# Fitting a nanobody to an HPr domain

How does a binder cover a surface where charged, polar and oily side chains sit side by side? Burying the oily ones is favorable, but polar groups stripped of water need new partners. That is the problem posed by a mostly helical site on an HPr domain-containing protein from Paenibacillus. All structures and binding effects here are computed, not measured, and may be mistaken.

Target: MKSHEFVIHSEVSRDDLIAVFQKATHFTSDIQIYFDHHFIEHAVDAKSLVGVMLVPVDSGTKIRIEAKGDDEEEALSFIIQLLEACK

Starting nanobody: QVQLVESGGGLVQAGGSLRLSCAASGSISKYNSMGWYRQAPGKERELVAAIPSGGYPLYADSVKGRFTISRDNAKNTVYLQMNSLKPEDTAVYYCNFLNFESSGSELGVSSYWGKGTPVTVSS

Folding the sequences together gives this model.
Amino acid sequence: MKSHEFVIHSEVSRDDLIAVFQKATHFTSDIQIYFDHHFIEHAVDAKSLVGVMLVPVDSGTKIRIEAKGDDEEEALSFIIQLLEACK
Amino acid sequence: QVQLVESGGGLVQAGGSLRLSCAASGSISKYNSMGWYRQAPGKERELVAAIPSGGYPLYADSVKGRFTISRDNAKNTVYLQMNSLKPEDTAVYYCNFLNFESSGSELGVSSYWGKGTPVTVSS
């Protein structure tokens, strides 16, 4: 299992997140997004459009992305690359 | 530590072509990403194209079909072939390198930038 924390910046939109994580379906690893909402930790499947739509996109929101599987490092590094490109 | 050396910029007429190169050296991890950003006067820096070590390229919508990114993993060098250039492509082009490092279950990233190479497209 590999993990990365990302802080959502003001230039990241919900459409940006959806576009990033839709590409996660290329990988076989299980990919989960963790975030806090009203002091409760939530987890959503990054490969689920409905799941990704629930992720808050407010500036300063911290998300944790976990990948578990045979291609976990490739999957997570690819996702990080796309998130960094959103600025 | 990663060092970046850019080349290939210059002045060209609209409709012309240029090829940018960026060579990376130093502590290069197995998983990395190389790419190009550009910044025009008075505008924010924007992504042009990126290509991970696994070879799945990404393009900004404004350059799709005109620009092609490629890499030579043996030389740790990224190339940007820019065709059908427009005056709107005028900018300083910056090489970007993302180095991914594992530590236990954590995957970290370090970002490195070239000094920039100017591209001017005249009408």

Numbering is sequential along each chain, with no antibody scheme. Every substitution is in the binder, and each design is compared with the working design, the best so far.

## Design 1: Y31G

Tyr31 in CDR1 rests against the target's Glu73 and Glu74. Would Y31G bind better or worse than the starting nanobody?

Prediction: Better. Gly31 makes no steady contact, while binder Ala50 reaches target Gln81 and binder Ser102 loses its hydrogen bond to Glu73. A bulky ring may suit this acidic patch poorly, and removing it may let the loop settle. Y31G is carried forward.

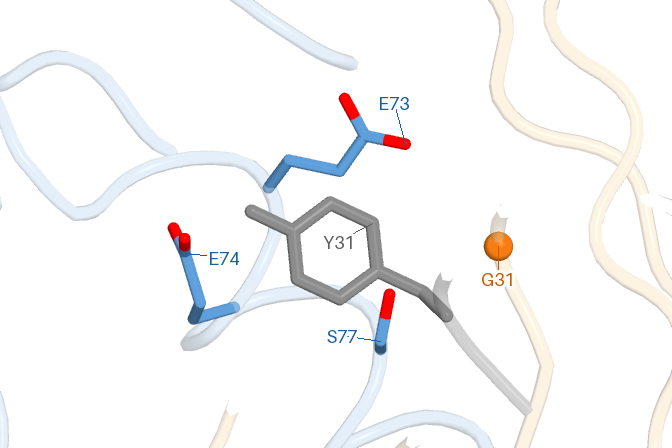
Y31G near target Glu73, Glu74 and Ser77, with the old side chain gray, the new one orange and target residues blue. These views use one predicted model apiece and draw its polar contacts as dashes; a bond that most other predictions lack is treated as absent in the text.

## Design 2: F100V

Phe100 in CDR3 packs against the target's Ser77 and Ile80. If only improved binding earns a place, does F100V qualify?

Prediction: It doesn't; binding drops sharply. No reliable docking arrangement emerges. With the other loops as they stand, the ring probably provides an anchor that valine cannot replace.

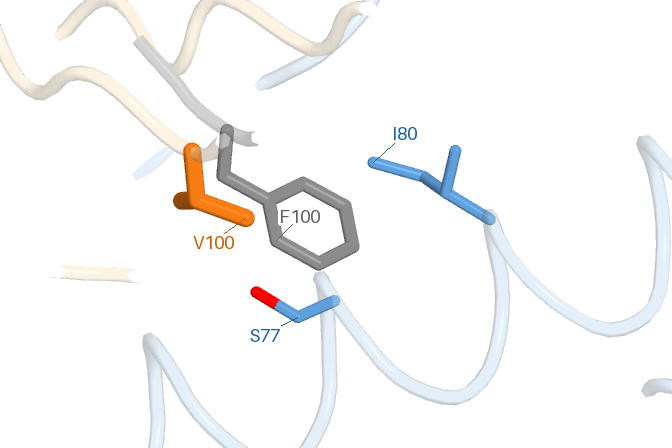
F100V with target Ser77 and Ile80.

## Design 3: Y56H

In the working design, Tyr56 in CDR2 lies against the target's His26. Is Y56H a gain, a loss or neutral for binding?

Prediction: Neutral. His56 finds no lasting partner, suggesting that the tyrosine contact contributes little here. Tyr56 stays.

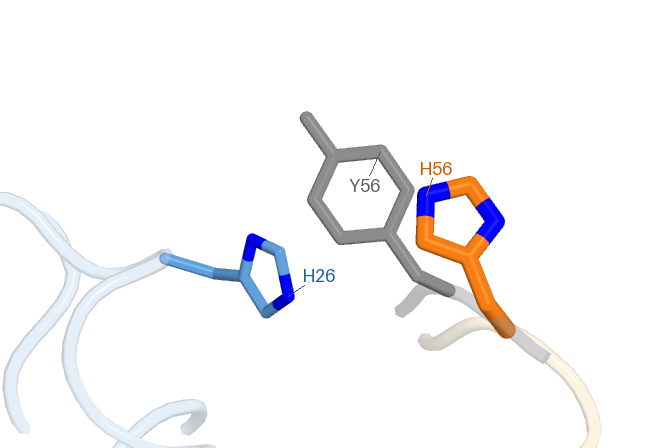
Y56H with target His26.

## Design 4: G54K

Gly54 in CDR2 only grazes the target's Glu74. Would G54K bind better or worse than the working design?

Prediction: Neither; about the same. Lysine could in principle pair with glutamate, but Lys54 makes no steady contact and probably remains in water. Gly54 stays.

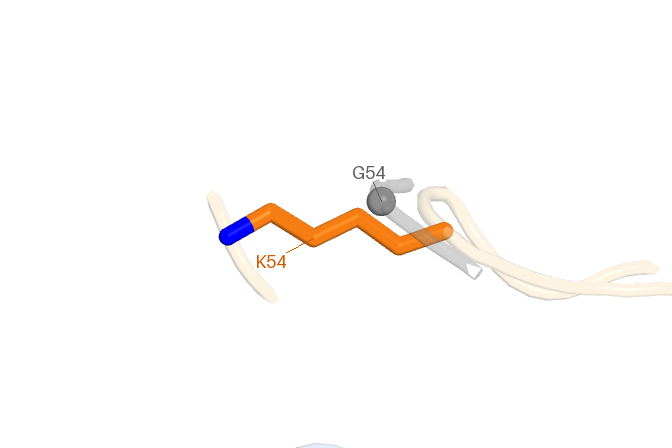
G54K, with no target residue close enough to draw.

## Design 5: L107H

Leu107 in CDR3 packs against the target's Glu73, Leu76 and Ile80, and its backbone hydrogen-bonds to target Ser3 and His4. Does L107H qualify as an improvement?

Prediction: It doesn't; binding falls steeply. The complex cannot be placed with confidence. A polar ring likely fits badly against Leu76 and Ile80, which may also unsettle the backbone pairing.

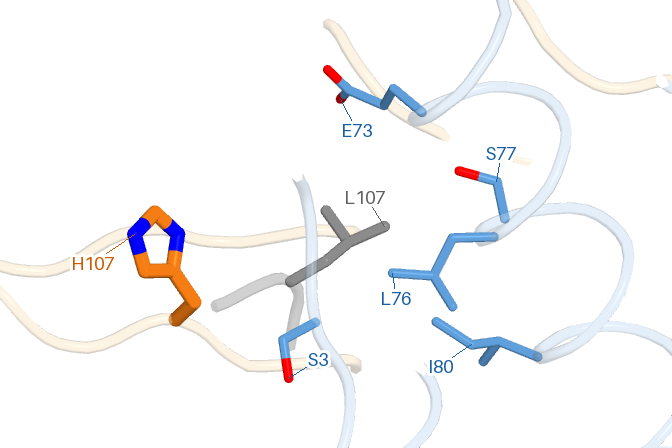
L107H laid onto the earlier design's pose, with target Ser3, Glu73, Leu76, Ser77 and Ile80.

## Design 6: P52S

Pro52 in CDR2 has no regular contact with the target. Is P52S a gain, a loss or neutral?

Prediction: Gain. Ser52 hydrogen-bonds to target Glu74 and packs against it and Phe78, while the backbone of binder Met34 bonds to target Gln81. Serine plausibly helps by offering a small hydrogen-bond donor and releasing proline's grip on the backbone. The working design becomes Y31G + P52S.

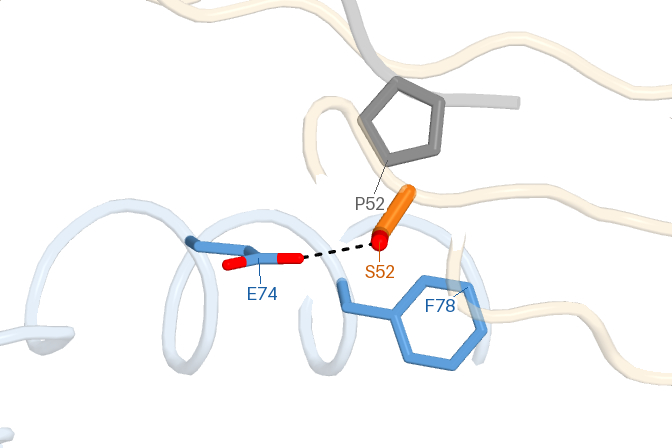
P52S with target Glu74 and Phe78.

## Design 7: S53K

Ser53 in CDR2 brushes the target's Glu74. Would S53K bind better or worse?

Prediction: Worse. Lys53 forms no stable contact, and binder Leu107 slips off target Ser77. A nearby acid does not guarantee a salt bridge, though the contacts do not clearly explain the decline.

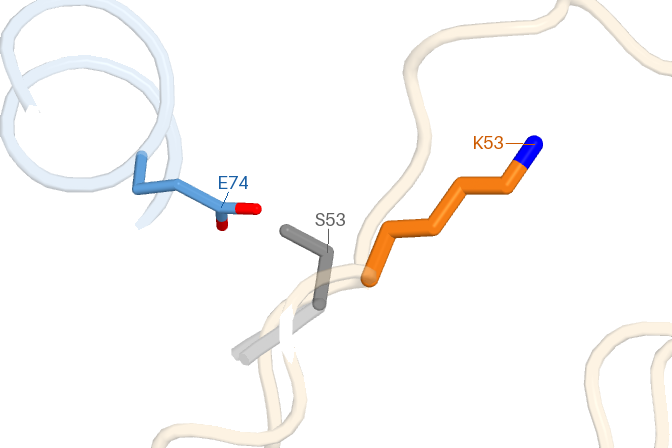
S53K with target Glu74.

## Design 8: S102A

Ser102 in CDR3 hydrogen-bonds to the target's Lys2. Does S102A earn a place?

Prediction: It doesn't; binding is much weaker. Ala102 only skims Lys2, binder Ser52 loses its packing, and the Met34 bond to target Gln81 disappears. The hydroxyl seems to secure this pose, with effects reaching the other loops.

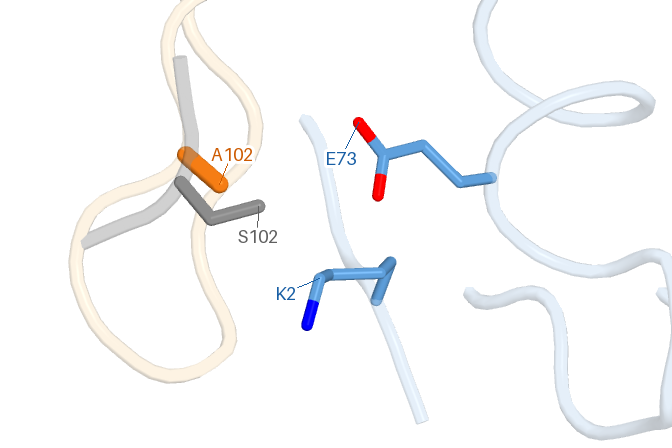
S102A with target Lys2 and Glu73.

## Design 9: G54A

The backbone of Gly54 now hydrogen-bonds to the target's Glu74. Is G54A a gain, a loss or neutral?

Prediction: Loss. That bond goes, as does the packing of binder Ser52 on Glu74 and binder Tyr56 on target His26. Glycine allows backbone shapes that other residues resist, which probably matters now that this turn engages the target.

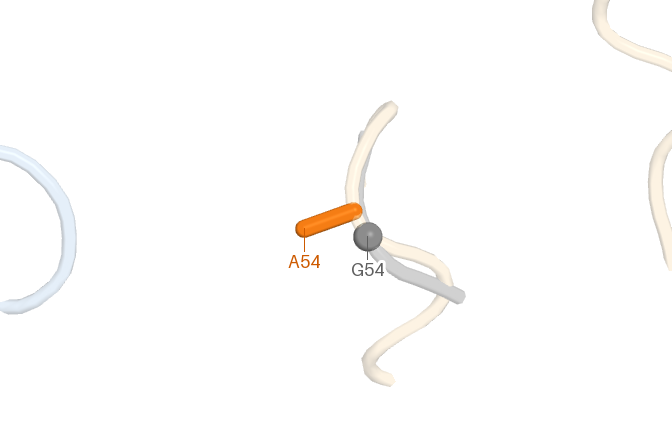
G54A, with the old binder laid onto the new pose and no target residue close enough to draw.

## Design 10: I51L

Ile51 in CDR2 makes only glancing contact with the target's Phe78 and Gln81. Would I51L bind better or worse?

Prediction: Worse. Leu51 has no steady partner, and although binder Tyr56 picks up target Phe27, Ser52 loses its bond to Glu74. Isoleucine's branching close to the backbone may help position its neighbor.

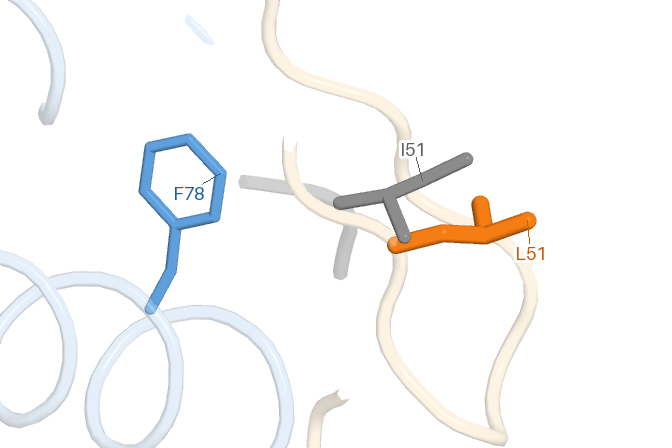
I51L with target Phe78.

## Design 11: F100V

Phe100 still packs against the target's Ser77 and Ile80, in a binder that now carries Ser52. Does F100V qualify here?

Prediction: It qualifies; binding rises greatly. Val100 packs against target Lys2 and Glu73. CDR1 gains three backbone hydrogen bonds, from Gly31 to target Glu73 and from Asn32 and Ser33 to target Ser77. Binder Ser102 and Gly104 release Lys2, and Met34 releases Gln81.

The smaller side chain apparently lets CDR1 lie along the helix. Only P52S separates this variant from design 2, so the predicted benefit depends on that substitution, perhaps because Ser52 supplies another anchor. The working design becomes Y31G + P52S + F100V.

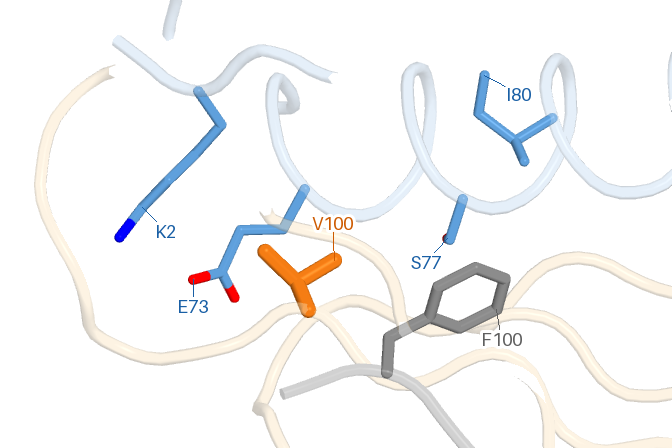
F100V with target Lys2, Glu73, Ser77 and Ile80.

## Design 12: N96S

Asn96 in CDR3 hydrogen-bonds to the target's Gln81. Is N96S a gain, a loss or neutral?

Prediction: A large loss. Ser96 hardly reaches Gln81, which bonds instead to the backbone of binder Ser33 and Met34. CDR1 loses its three bonds to Glu73 and Ser77. Serine is probably too short to hold the arrangement together.

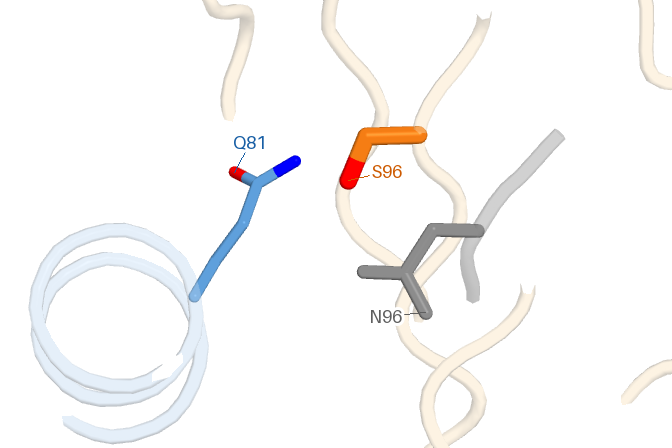
N96S with target Gln81.

## Design 13: S52I

Ser52 hydrogen-bonds to the target's Glu74 and packs against it, Phe27 and Phe78. Would S52I bind better or worse?

Prediction: Far worse. The pose shifts, placing Ile52 against target Phe78, Gln81 and Leu82 and breaking the same three CDR1 bonds. Isoleucine finds oily partners, but these apparently cannot repay the lost polar contacts.

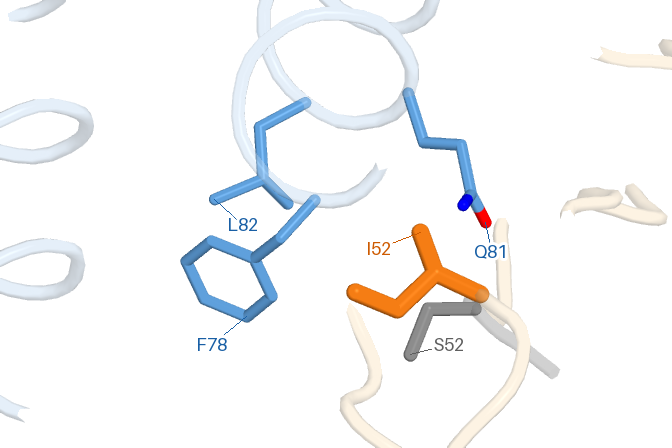
S52I, with the old binder laid onto the new pose, near target Phe78, Gln81 and Leu82.

## Design 14: G54K

Gly54 bonds through its backbone to the target's Glu74, which it only grazed going into design 4. Does G54K qualify now?

Prediction: It doesn't; binding declines severely. Lys54 rests against Glu74 without the backbone bond, and the three CDR1 bonds vanish. Together with G54A, this suggests that a side chain here is tolerated only while the turn is disengaged.

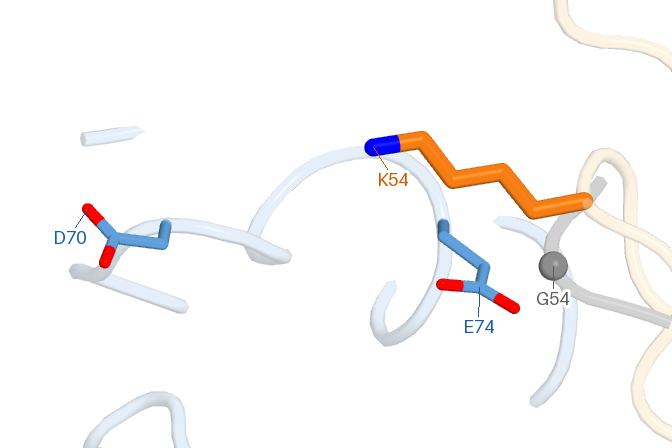
G54K with target Asp70 and Glu74.

## Design 15: N96F

Asn96 retains its hydrogen bond to the target's Gln81. Is N96F a gain, a loss or neutral?

Prediction: Loss. Phe96 packs against Gln81 but cannot hydrogen-bond to it, and the three CDR1 bonds again break. With N96S, this suggests that the position needs both reach and a polar tip.

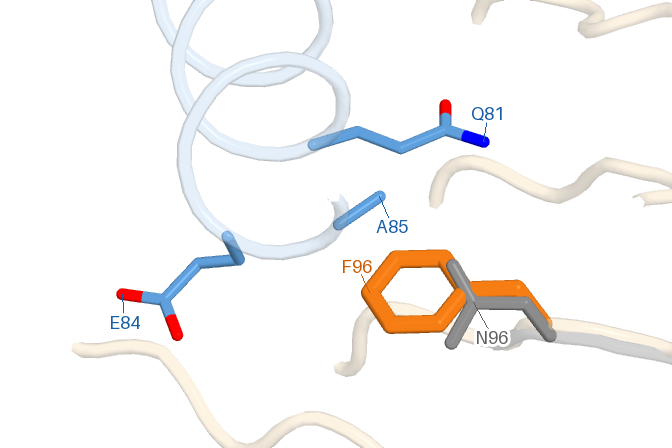
N96F, with the old binder laid onto the new pose, near target Gln81, Glu84 and Ala85.

## Design 16: S103V

Ser103 in CDR3 sits at the edge of contact with the target's Lys2. Would S103V bind better or worse?

Prediction: Much worse. Val103 makes no lasting contact. Binder Val100 moves onto target Ser77, Ser102 regains Lys2, and Gly31 and Ser33 lose their bonds to Glu73 and Ser77. Valine may reshape the loop, but local contacts do not explain so large an effect.

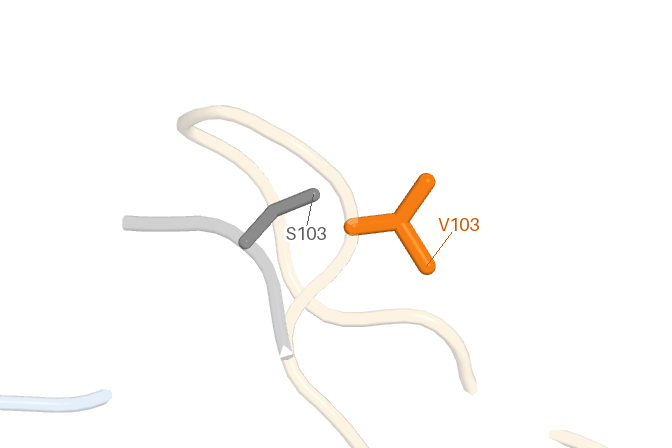
S103V, with no target residue close enough to draw.

## Design 17: G31Y

Gly31 hydrogen-bonds through its backbone to the target's Glu73. Does G31Y, which restores the original residue, qualify?

Prediction: It doesn't; binding drops heavily. Tyr31 packs against Glu73, while binder Asn32 and Ser33 lose their bonds to target Ser77. The ring likely holds CDR1 away from the helix, consistent with design 1.

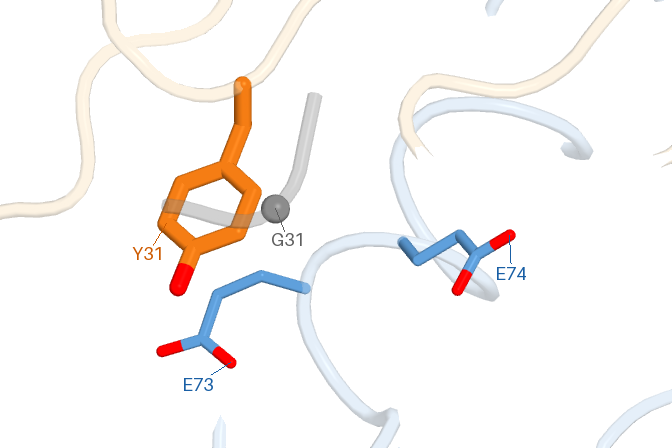
G31Y with target Glu73 and Glu74.

## The resulting nanobody

The best overall is design 11, Y31G + P52S + F100V. It is predicted to bind far better than the starting nanobody, with a confidently modelled interface.

Final sequence: QVQLVESGGGLVQAGGSLRLSCAASGSISKGNSMGWYRQAPGKERELVAAISSGGYPLYADSVKGRFTISRDNAKNTVYLQMNSLKPEDTAVYYCNFLNVESSGSELGVSSYWGKGTPVTVSS

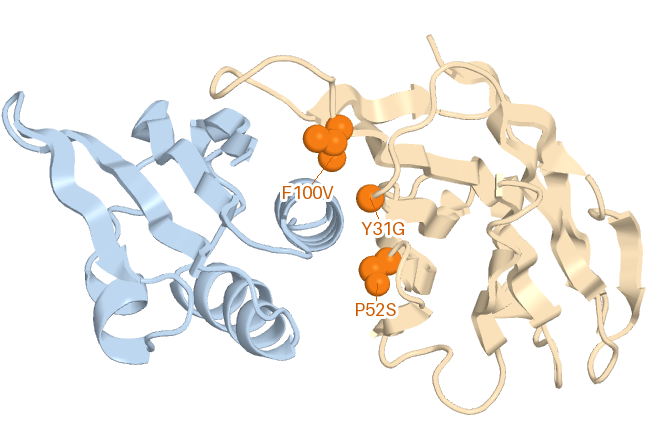
The final complex, with the target pale blue, the binder pale orange and side chains that differ from the start as orange spheres.

## What this target wants

The predictions favor close polar contact along the target helix bearing Glu73, Glu74, Ser77 and Gln81. On the binder, that means glycine at 31 and 54, a small hydroxyl at 52, and asparagine's amide at 96, with the backbone of Asn32 and Ser33 meeting target Ser77. Compact valine is preferred at 100, but only with Ser52 present.

Hydrophobic packing surrounds these bonds, although most of it goes untested. Binder Leu98 and Val109 cover target Ile80, Tyr56 meets Phe78, Leu58 meets Leu82, and framework Tyr37 and Leu47 rest on Ala85. The backbone of binder Gly108 pairs with the target's strand at Ser3.

The predictions also favor keeping binder Ile51, Ser53 and Ser103 despite their faint contacts, and Ser102 and Leu107, which are tested only in earlier poses. They argue against bulk at 31, 52 or 54, lysines added merely because an acid is near, and trading hydrogen bonds for oily contact.